Mutations in a minibinder against Apibacter thioredoxin

The starting design was a 66-residue minibinder made of two helices and a trailing loop, and it could not be placed reliably on its target, the thiol reductase thioredoxin from Apibacter. All structures here were computed, and every verdict on binding rests on calculated interface scores, not on experiments.

Target sequence: MKINQFILFICVLCMFSSCRSEKIIVNKKIINTEGEPMLIGRITTDALTSPDFKDWYLKEYDSYIPKKKFINTIRRKAKFYRIEIFLGTWCSDTQEQLPRFLKILDESKFPKKKIDLYALNKNKESFYGEQNQKGITRIPVFIIYKGENEIGRITETPTHETLEEDLYNIFLRK

Starting binder sequence: NEEAERAAERQRYYEEELPAYAQQLRAEGGLSEEEIARKVATVAQNIERYLYGADETGYRWVPDNQ

This is the structural model for those sequences.
């Protein structure tokens, strides 16, 4: 058996598990010519607590107090939705809003399996092109899905007074 | 050292991560093999860009122990 045929055969055998794709790239850090570190690609929240990012992340996360009246509804509805988040660890709006949003999700007991975090470079590109066809021109973006359908998004900062109010109103949509 | 870590990471991407990504794209369906190959080639370009600074952006990968 030629090596190319063996590789093709192995690829066919691996068709059974879509869950394995979630391990392709996690928590990759890059640095630019000015020495500025940033995350790229799919990340977990653990990457945000590493030394390069923890100061802004924990400061905002620890101090933010989500409004309970919105949390109760979000918690009850969380299992029906998933959320994609496009962020830049270099972006001041991300540094303010992403920790607050993750605190809202944690207090709402939002399932971690239903949250995808994609870090972008300064050209707003992720490692596998996850931003493609999502219309990402400003960040952070929190995109809310029901099944495969986008039902709403929050771009940069909340439209209402708080992120949890914006998310609450999106969840009231059909 | 840093060069050895980058070489090992490059090898892992080409031997493990890119084949797994191609398999994921096949499992999702709706793409030809040519379209899958183009998507994989884009990721390969990012591997070379970030691990070795292969283009004008100047980004490079930072090992996890830093």
């Amino acid at each position: 058996m030629k090596i190319n045929q063996f590789i093709l055969f192995i690829c066919v055998l691996c068709m059974f598990s879509s869950c394995r794709s979630e391990k392709i790239i996690v928590n990759k850090k890059i640095i630019n010519t000015e020495g500025e570190p940033m995350l790229i690609g799919r990340i977990t929240t653990d990457a945000l607590t590493s030394p390069d990012f923890k100061d802004w992340y924990l400061k905002e996360y620890d101090s933010y107090i989500p409004k309970k009246k919105f949390i109760n509804t979000i918690r009850r509805k969380a299992k029906f939705y998933r959320i994609e988040i496009f962020l830049g660890t270099w972006c001041s709006d991300t540094q303010e809003q992403l920790p607050r949003f993750l605190k809202i999700l944690d207090e709402s007991k939002f399932p971690k399996k239903k949250i995808d975090l994609y870090a972008l470079n300064k050209n707003k590109e992720s490692f596998y092109g996850e931003q493609n066809q999502k219309g990402i021109t400003r960040i952070p973006v929190f995109i809310i899905y029901k099944g495969e359908n986008e039902i709403g998004r929050i771009t940069e900062t909340p439209t209402h007074e708080t992120l949890e109010e914006d998310l609450y109103n999106i969840f009231l949509r059909k | 050292n840093e060069e050895a870590e980058r070489a090992a990471e490059r090898q892992r991407y080409y031997e493990e991560e890119l084949p797994a990504y191609a398999q994921q794209l096949r499992a999702e369906g709706g793409l030809s093999e040519e379209e899958i190959a183009r998507k994989v080639a884009t990721v390969a370009q990012n591997i070379e860009r970030y691990l070795y600074g292969a283009d004008e952006t100047g980004y490079r990968w930072v090992p996890d122990n830093q």

Each mutant was built from, and compared with, the baseline, meaning the best design up to that point. The starting design was the first baseline.

Y21F with Y52L left the modelled interface about level, and neither was kept. The mutations removed a hydroxyl from the binder's first helix and an aromatic ring from its second. The placement was uncertain before and after, so there were no contacts to compare.

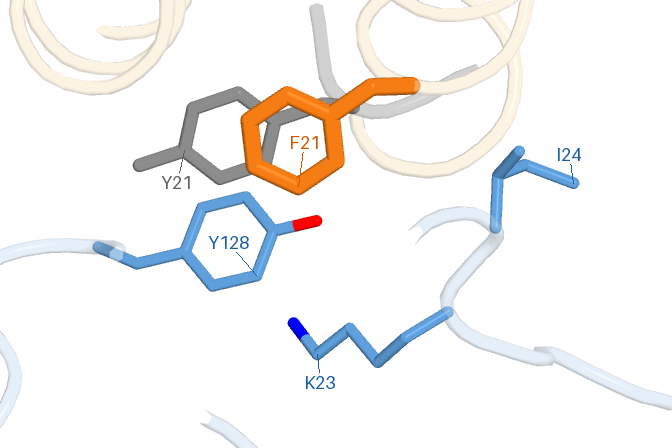
Y21F is shown near target Lys23, Ile24 and Tyr128, with the old side chain in gray, the new one in orange and target residues in blue. Dashes in these pictures mark polar contacts in a single prediction; a bond that most other predictions lack is treated as absent in the text.

E17Q with V62L scored much like the baseline, which stayed in place. Neutralizing a charge in the first helix and lengthening an aliphatic side chain in the loop left the binder's position unresolved.

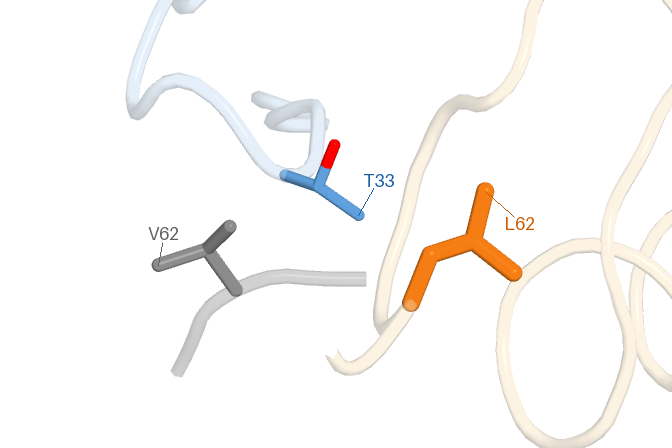
V62L is shown near target Thr33, with the old binder laid onto the new pose.

The combination of E17L, I47V and R60G made no real difference to the score and was set aside. It did yield a defined pose: binder Leu17 lay against target Ile24 and Ile25, Val47 in the second helix met target Phe127, and Gly60 in the loop hydrogen-bonded to target Ile31, backbone to backbone. These contacts did not explain why the score failed to move.

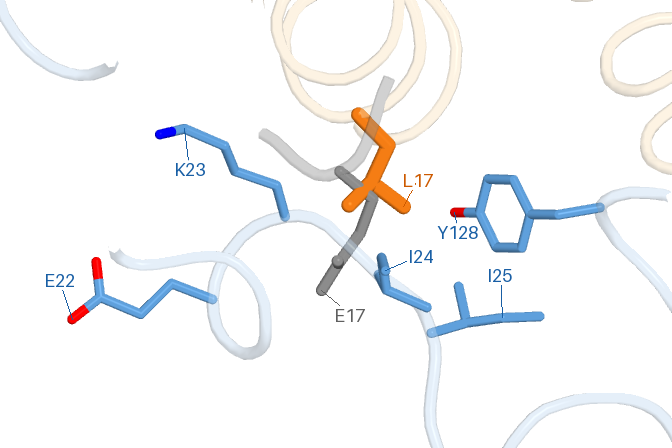
E17L is shown with target Glu22, Lys23, Ile24, Ile25 and Tyr128.

With Y13E, Y21T and Y59R, the modelled interface deteriorated. Tyrosines in the first helix and the loop gave way to charged or small polar residues. Lost aromatic surface may have mattered, but neither design had a dependable pose against which to check that.

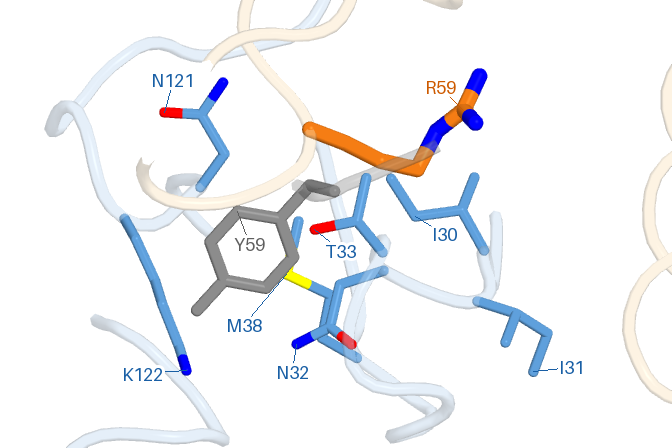
Y59R is shown among target residues including Ile30, Ile31, Asn32 and Met38.

The mutant carrying E9R and I47E was inferior by the score. It reversed a charge in the first helix and put a carboxylate at a hydrophobic position in the second. With no trustworthy placement, the cause remained open.

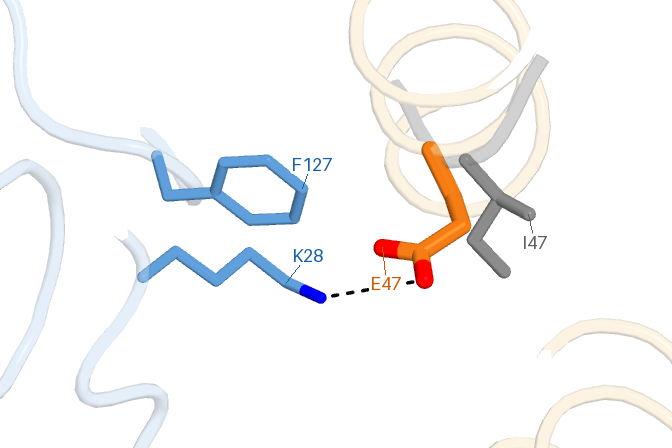
I47E is shown near target Lys28 and Phe127, with the old binder laid onto the new pose.

E9R, V43I and Y59R together also made the modelled interface deteriorate. The binder gained positive charge and a slightly larger side chain in the second helix, still without a settled position. Both arginines had appeared in earlier inferior mutants, but neither was tested alone.

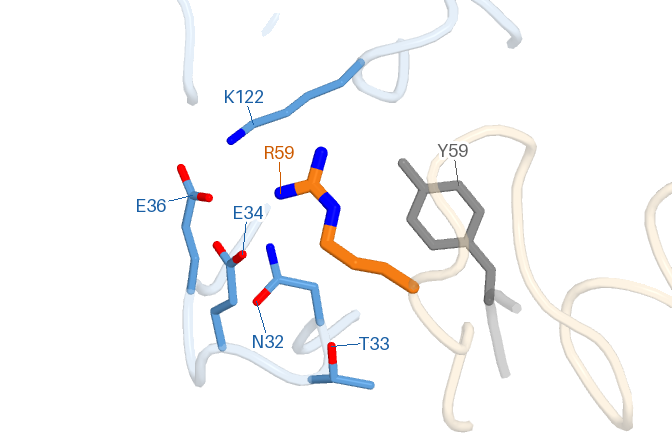
Y59R is shown near target Asn32, Thr33 and Glu36, with the old binder superposed on the new pose.

Q24H left the score essentially unchanged and was not retained. Exchanging an amide for an imidazole in the first helix did nothing to clarify where the binder sat.

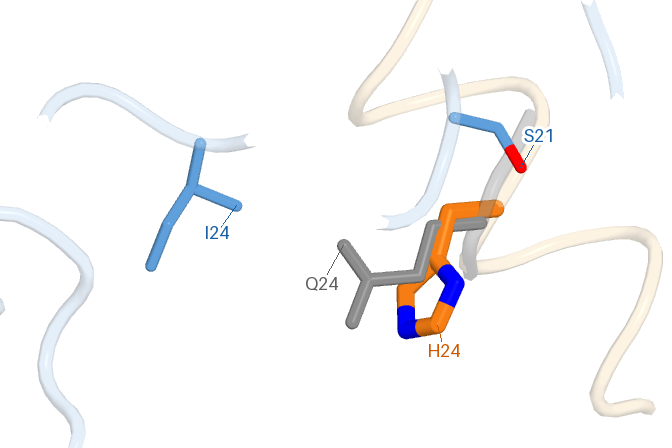
Q24H is shown beside target Ser21 and Ile24.

With Y50F and W61F, the modelled interface improved, and this mutant became the baseline. The binder now had a defined pose. Its Phe50, in the second helix, nestled against target Ile40, Glu125, Ser126 and Phe127, while its Phe61, in the loop, only grazed target Lys28, Lys29 and Ile30. A ring without a hydroxyl may be easier to bury beside target Ile40 and Phe127, though the effects of the two mutations could not be separated.

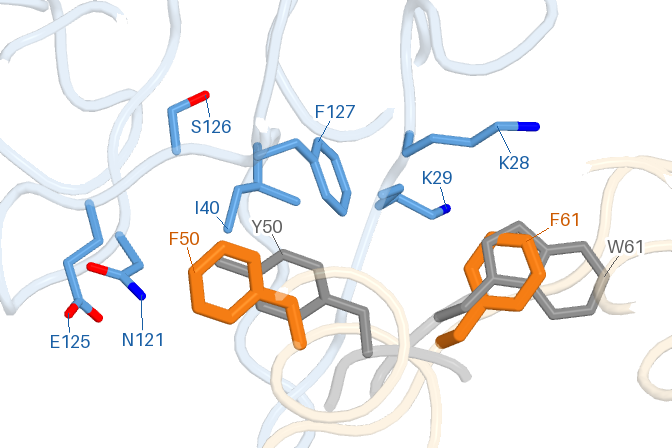
Y50F and W61F are shown near target Lys28, Lys29, Ile40 and Phe127, with the old binder laid onto the new pose.

G53R on its own proved inferior by the score. Binder Gly53, in the second helix, had made no lasting contact with the target, and with arginine there the placement became uncertain again. No particular contact accounted for the loss.

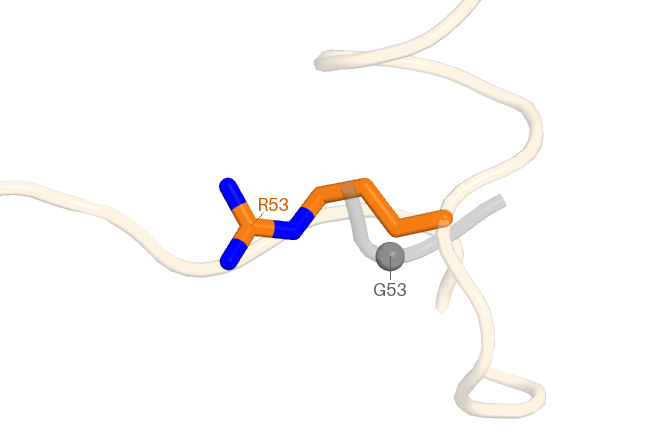
G53R is shown with no target residue close enough to be drawn.

After E17S, the modelled interface deteriorated. Binder Glu17 had rested against target Lys23, Ile24 and Ile25, hydrogen-bonding to the backbone of those isoleucines and to target Tyr128. Serine held no steady contact, probably because it was too short to reach. The pose shifted, and binder Leu51 replaced binder Tyr13 against target Lys28.

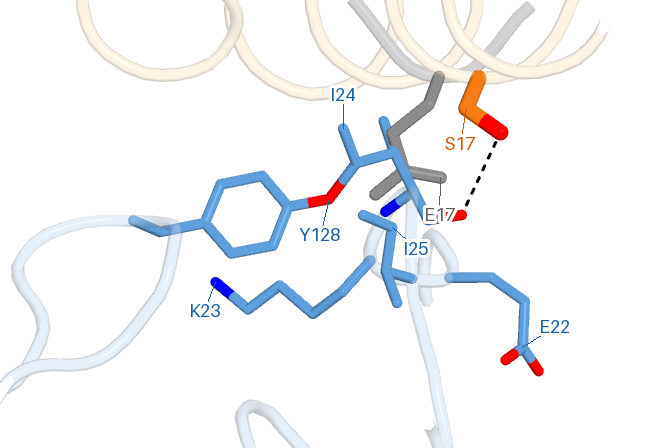
E17S is shown with target Glu22, Lys23, Ile24, Ile25 and Tyr128.

E17V, at the same position, was superior by the score and was carried forward. Valine gave up the glutamate's hydrogen bonds but kept its packing against target Lys23 and Ile25. Again the pose moved and binder Leu51 took over from binder Tyr13 at target Lys28, while binder Tyr59 lost its packing with target Ile31. The contrast with serine suggested that nonpolar contact here could more than make up for the lost hydrogen bonds.

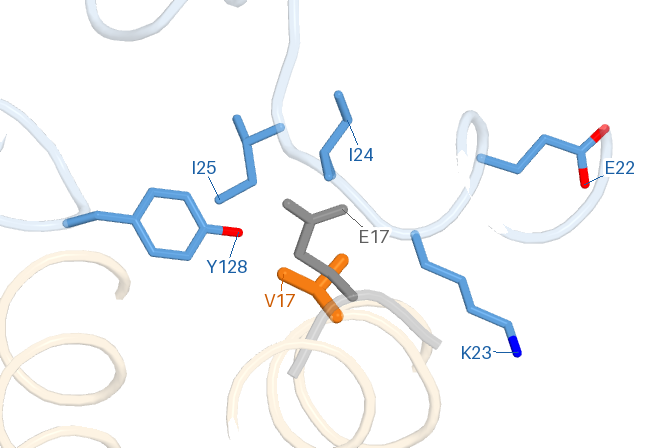
E17V is shown with target Glu22, Lys23, Ile24, Ile25 and Tyr128.

Y21F, this time alone, gave a mutant inferior by the score. Either ring lay against target Tyr128, and binder Tyr59 even regained its contact with target Ile31, so the contacts did not explain the result. The hydroxyl apparently helped in this baseline, although its removal alongside Y52L had made little difference to the poorly placed starting design.

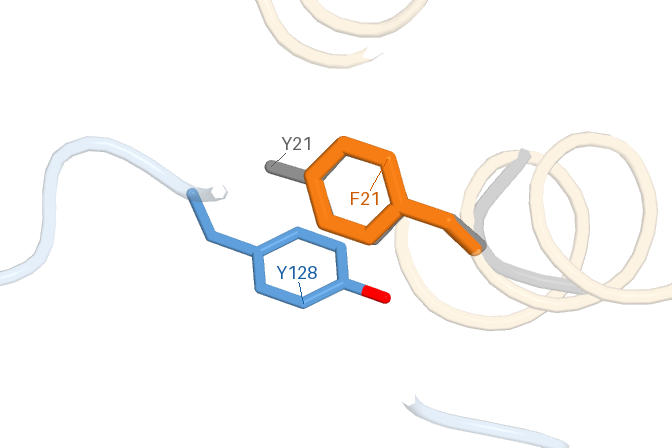
Y21F is shown beside target Tyr128, with the old binder superposed on the new pose.

When V17L, G53R and A54M were combined, the modelled interface improved greatly, and all three entered the baseline. Binder Leu17 left target Lys23, kept Ile25 and reached Phe127 and Tyr128, with its backbone hydrogen-bonding to that tyrosine. In the second helix, where glycine and alanine had made no steady contact, binder Arg53 formed a salt bridge with target Glu125 and binder Met54 leaned on target Ile30.

The pose shifted as well. Binder Glu16 and Ala20 came against target Ile25, and Glu16 replaced binder Glu9 in pairing with target Lys28, while binder Asn46 and Ile47 lost packing with target Phe127 and Ile25, respectively. Since G53R alone had been unfavorable and Leu17 had appeared in a neutral mutant, the gain probably depended on the surrounding residues and the new pose.

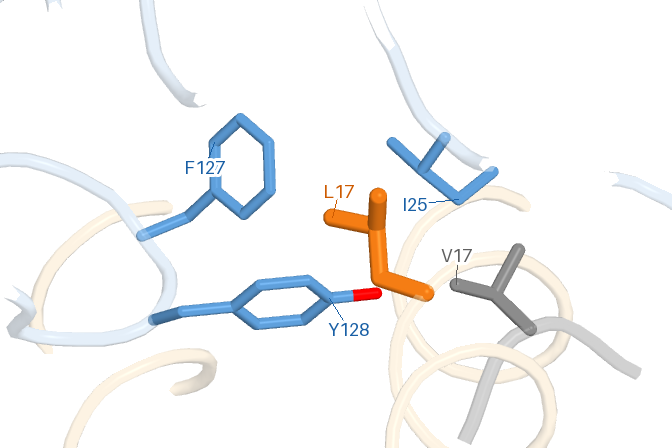
V17L is shown with target Ile25, Phe127 and Tyr128, with the old binder laid onto the new pose.

The mutant with L17E, E48H and R49S was far inferior by the score. Binder Glu17 made hydrogen bonds and a salt bridge to target Lys28, but lacked leucine's contact with target Phe127. In the altered pose, binder Glu16 lost its own salt bridge, and both it and Ala20 left target Ile25. Binder positions 48 and 49 had no steady contact either way, which pointed to the loss of leucine without proving it responsible.

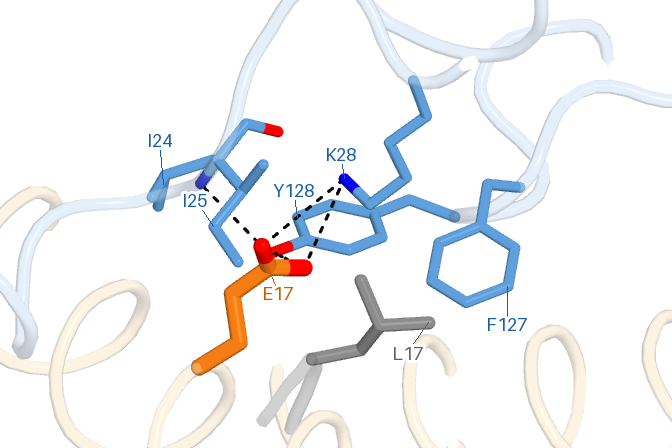
L17E is shown with target Ile24, Ile25, Lys28, Phe127 and Tyr128.

Y59L with R60V caused the modelled interface to deteriorate sharply. In the loop, binder Tyr59 had covered target Ile30, Ile31, Asn32 and Met38, and binder Arg60 had shared a backbone hydrogen bond with target Ile31. The mutant could no longer be placed reliably. Because valine can in principle make the same backbone bond, losing the broad tyrosine ring seemed the likelier cause, though it was not isolated.

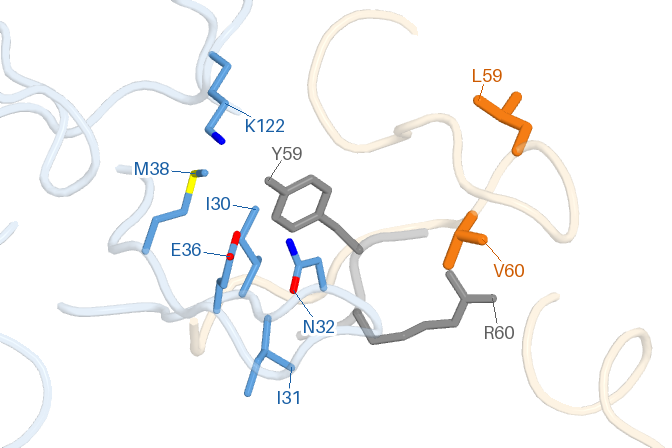
Y59L and R60V are shown near target Ile30, Ile31, Asn32 and Met38, with the mutant laid onto the earlier design's pose.

Together, L17W, N46F and E48Y produced a design much inferior by the score. Binder Trp17 merely brushed target Lys28, perhaps being too bulky for the site leucine had filled. Binder Phe46 lay against target Tyr128 and Gly129 but could not reproduce the asparagine's hydrogen bonds to target Asn132 and the backbone of Ser126 and Phe127. Binder Tyr48 found no steady partner, and the pose moved, drawing binder Glu16 and Ala20 off target Ile25.

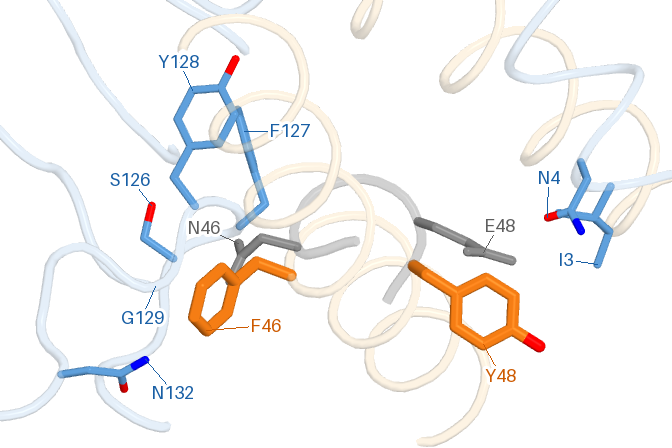
N46F and E48Y are shown with target residues including Ser126, Phe127, Tyr128, Gly129 and Asn132.

With R26W, N46H and I47F, the modelled interface deteriorated greatly. Binder Trp26, in the first helix, made fuller contact with target Met15 than arginine had. Binder His46 kept the hydrogen bond to target Asn132 but lost those to the target backbone. Binder Phe47 pressed against target Phe127, whereas isoleucine had hydrogen-bonded to it through the backbone and packed beside target Tyr128. The pose changed, and binder Glu16 and Leu17 left target Ile25, suggesting that the added rings disturbed a close fit.

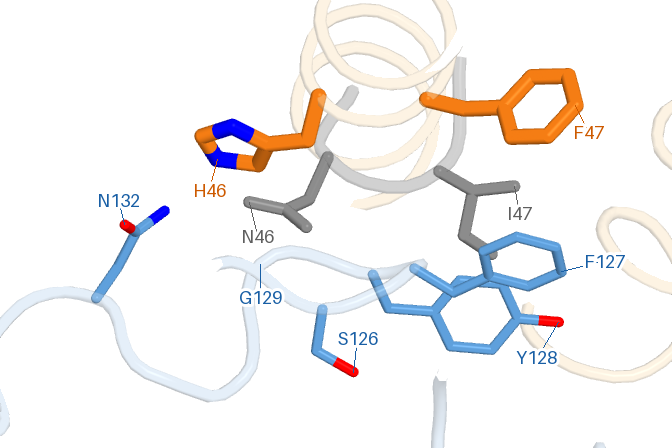
N46H and I47F are shown with target Ser126, Phe127, Tyr128, Gly129 and Asn132.

Y14F was far inferior by the score. Neither residue at this first-helix position made steady contact with the target, yet the pose shifted: binder Glu16 and Leu17 lost target Ile25, and the salt bridge with target Lys28 passed from binder Glu16 back to Glu9. The hydroxyl may have supported the binder's own shape, but its contacts offered no direct explanation.

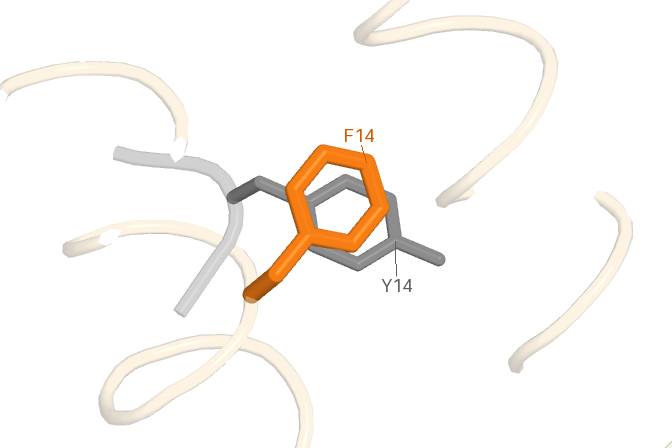
Y14F is shown with the old binder laid onto the new pose and no target residue near enough to draw.

The best design overall carried E17L, Y50F, G53R, A54M and W61F relative to the start. It was far superior to the starting design by the score, and its interface was predicted with confidence.

Final binder sequence: NEEAERAAERQRYYEELLPAYAQQLRAEGGLSEEEIARKVATVAQNIERFLYRMDETGYRFVPDNQ

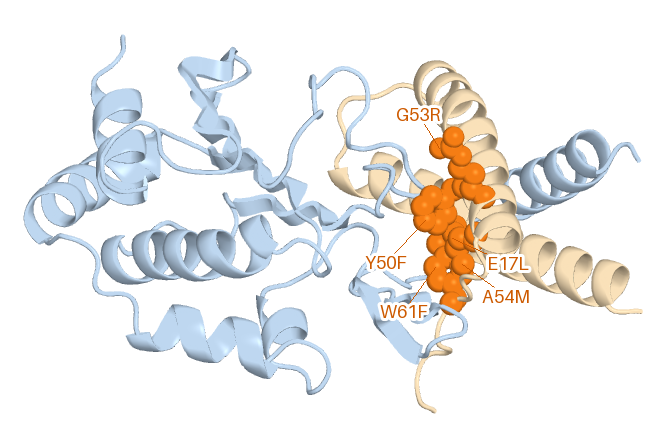
The final complex is shown with the target in pale blue, the binder in pale orange and the side chains that differ from the start as orange spheres.

The predictions favored a binder that covered target Ile25, Phe127 and Tyr128 with well-fitted nonpolar groups. In the first helix, that meant a medium-sized aliphatic residue at position 17, leucine in the best design, along with Ala20, Tyr21 and an acidic Glu16 facing target Lys28. In the second helix, Val43, Ile47 and Phe50 supplied packing, while the small amide of Asn46 bonded to the target backbone. Binder Arg53 and Met54, favored as a set with Leu17, added a positive charge at target Glu125 and a flexible hydrophobic chain at target Ile30.

The favored loop ran along the target strand from Lys29 to Asn32. It used aromatic residues at binder positions 59 and 61, backbone hydrogen bonds from binder Arg60 and Val62, and a salt bridge from binder Asp64 to target Lys28.

Single mutations argued against serine at binder position 17 and against removing the hydroxyl of binder Tyr14 or Tyr21. Less directly, because the mutations came in groups, the predictions also disfavored glutamate or tryptophan in place of binder Leu17, rings at positions 46 and 47, and the replacement of Tyr59.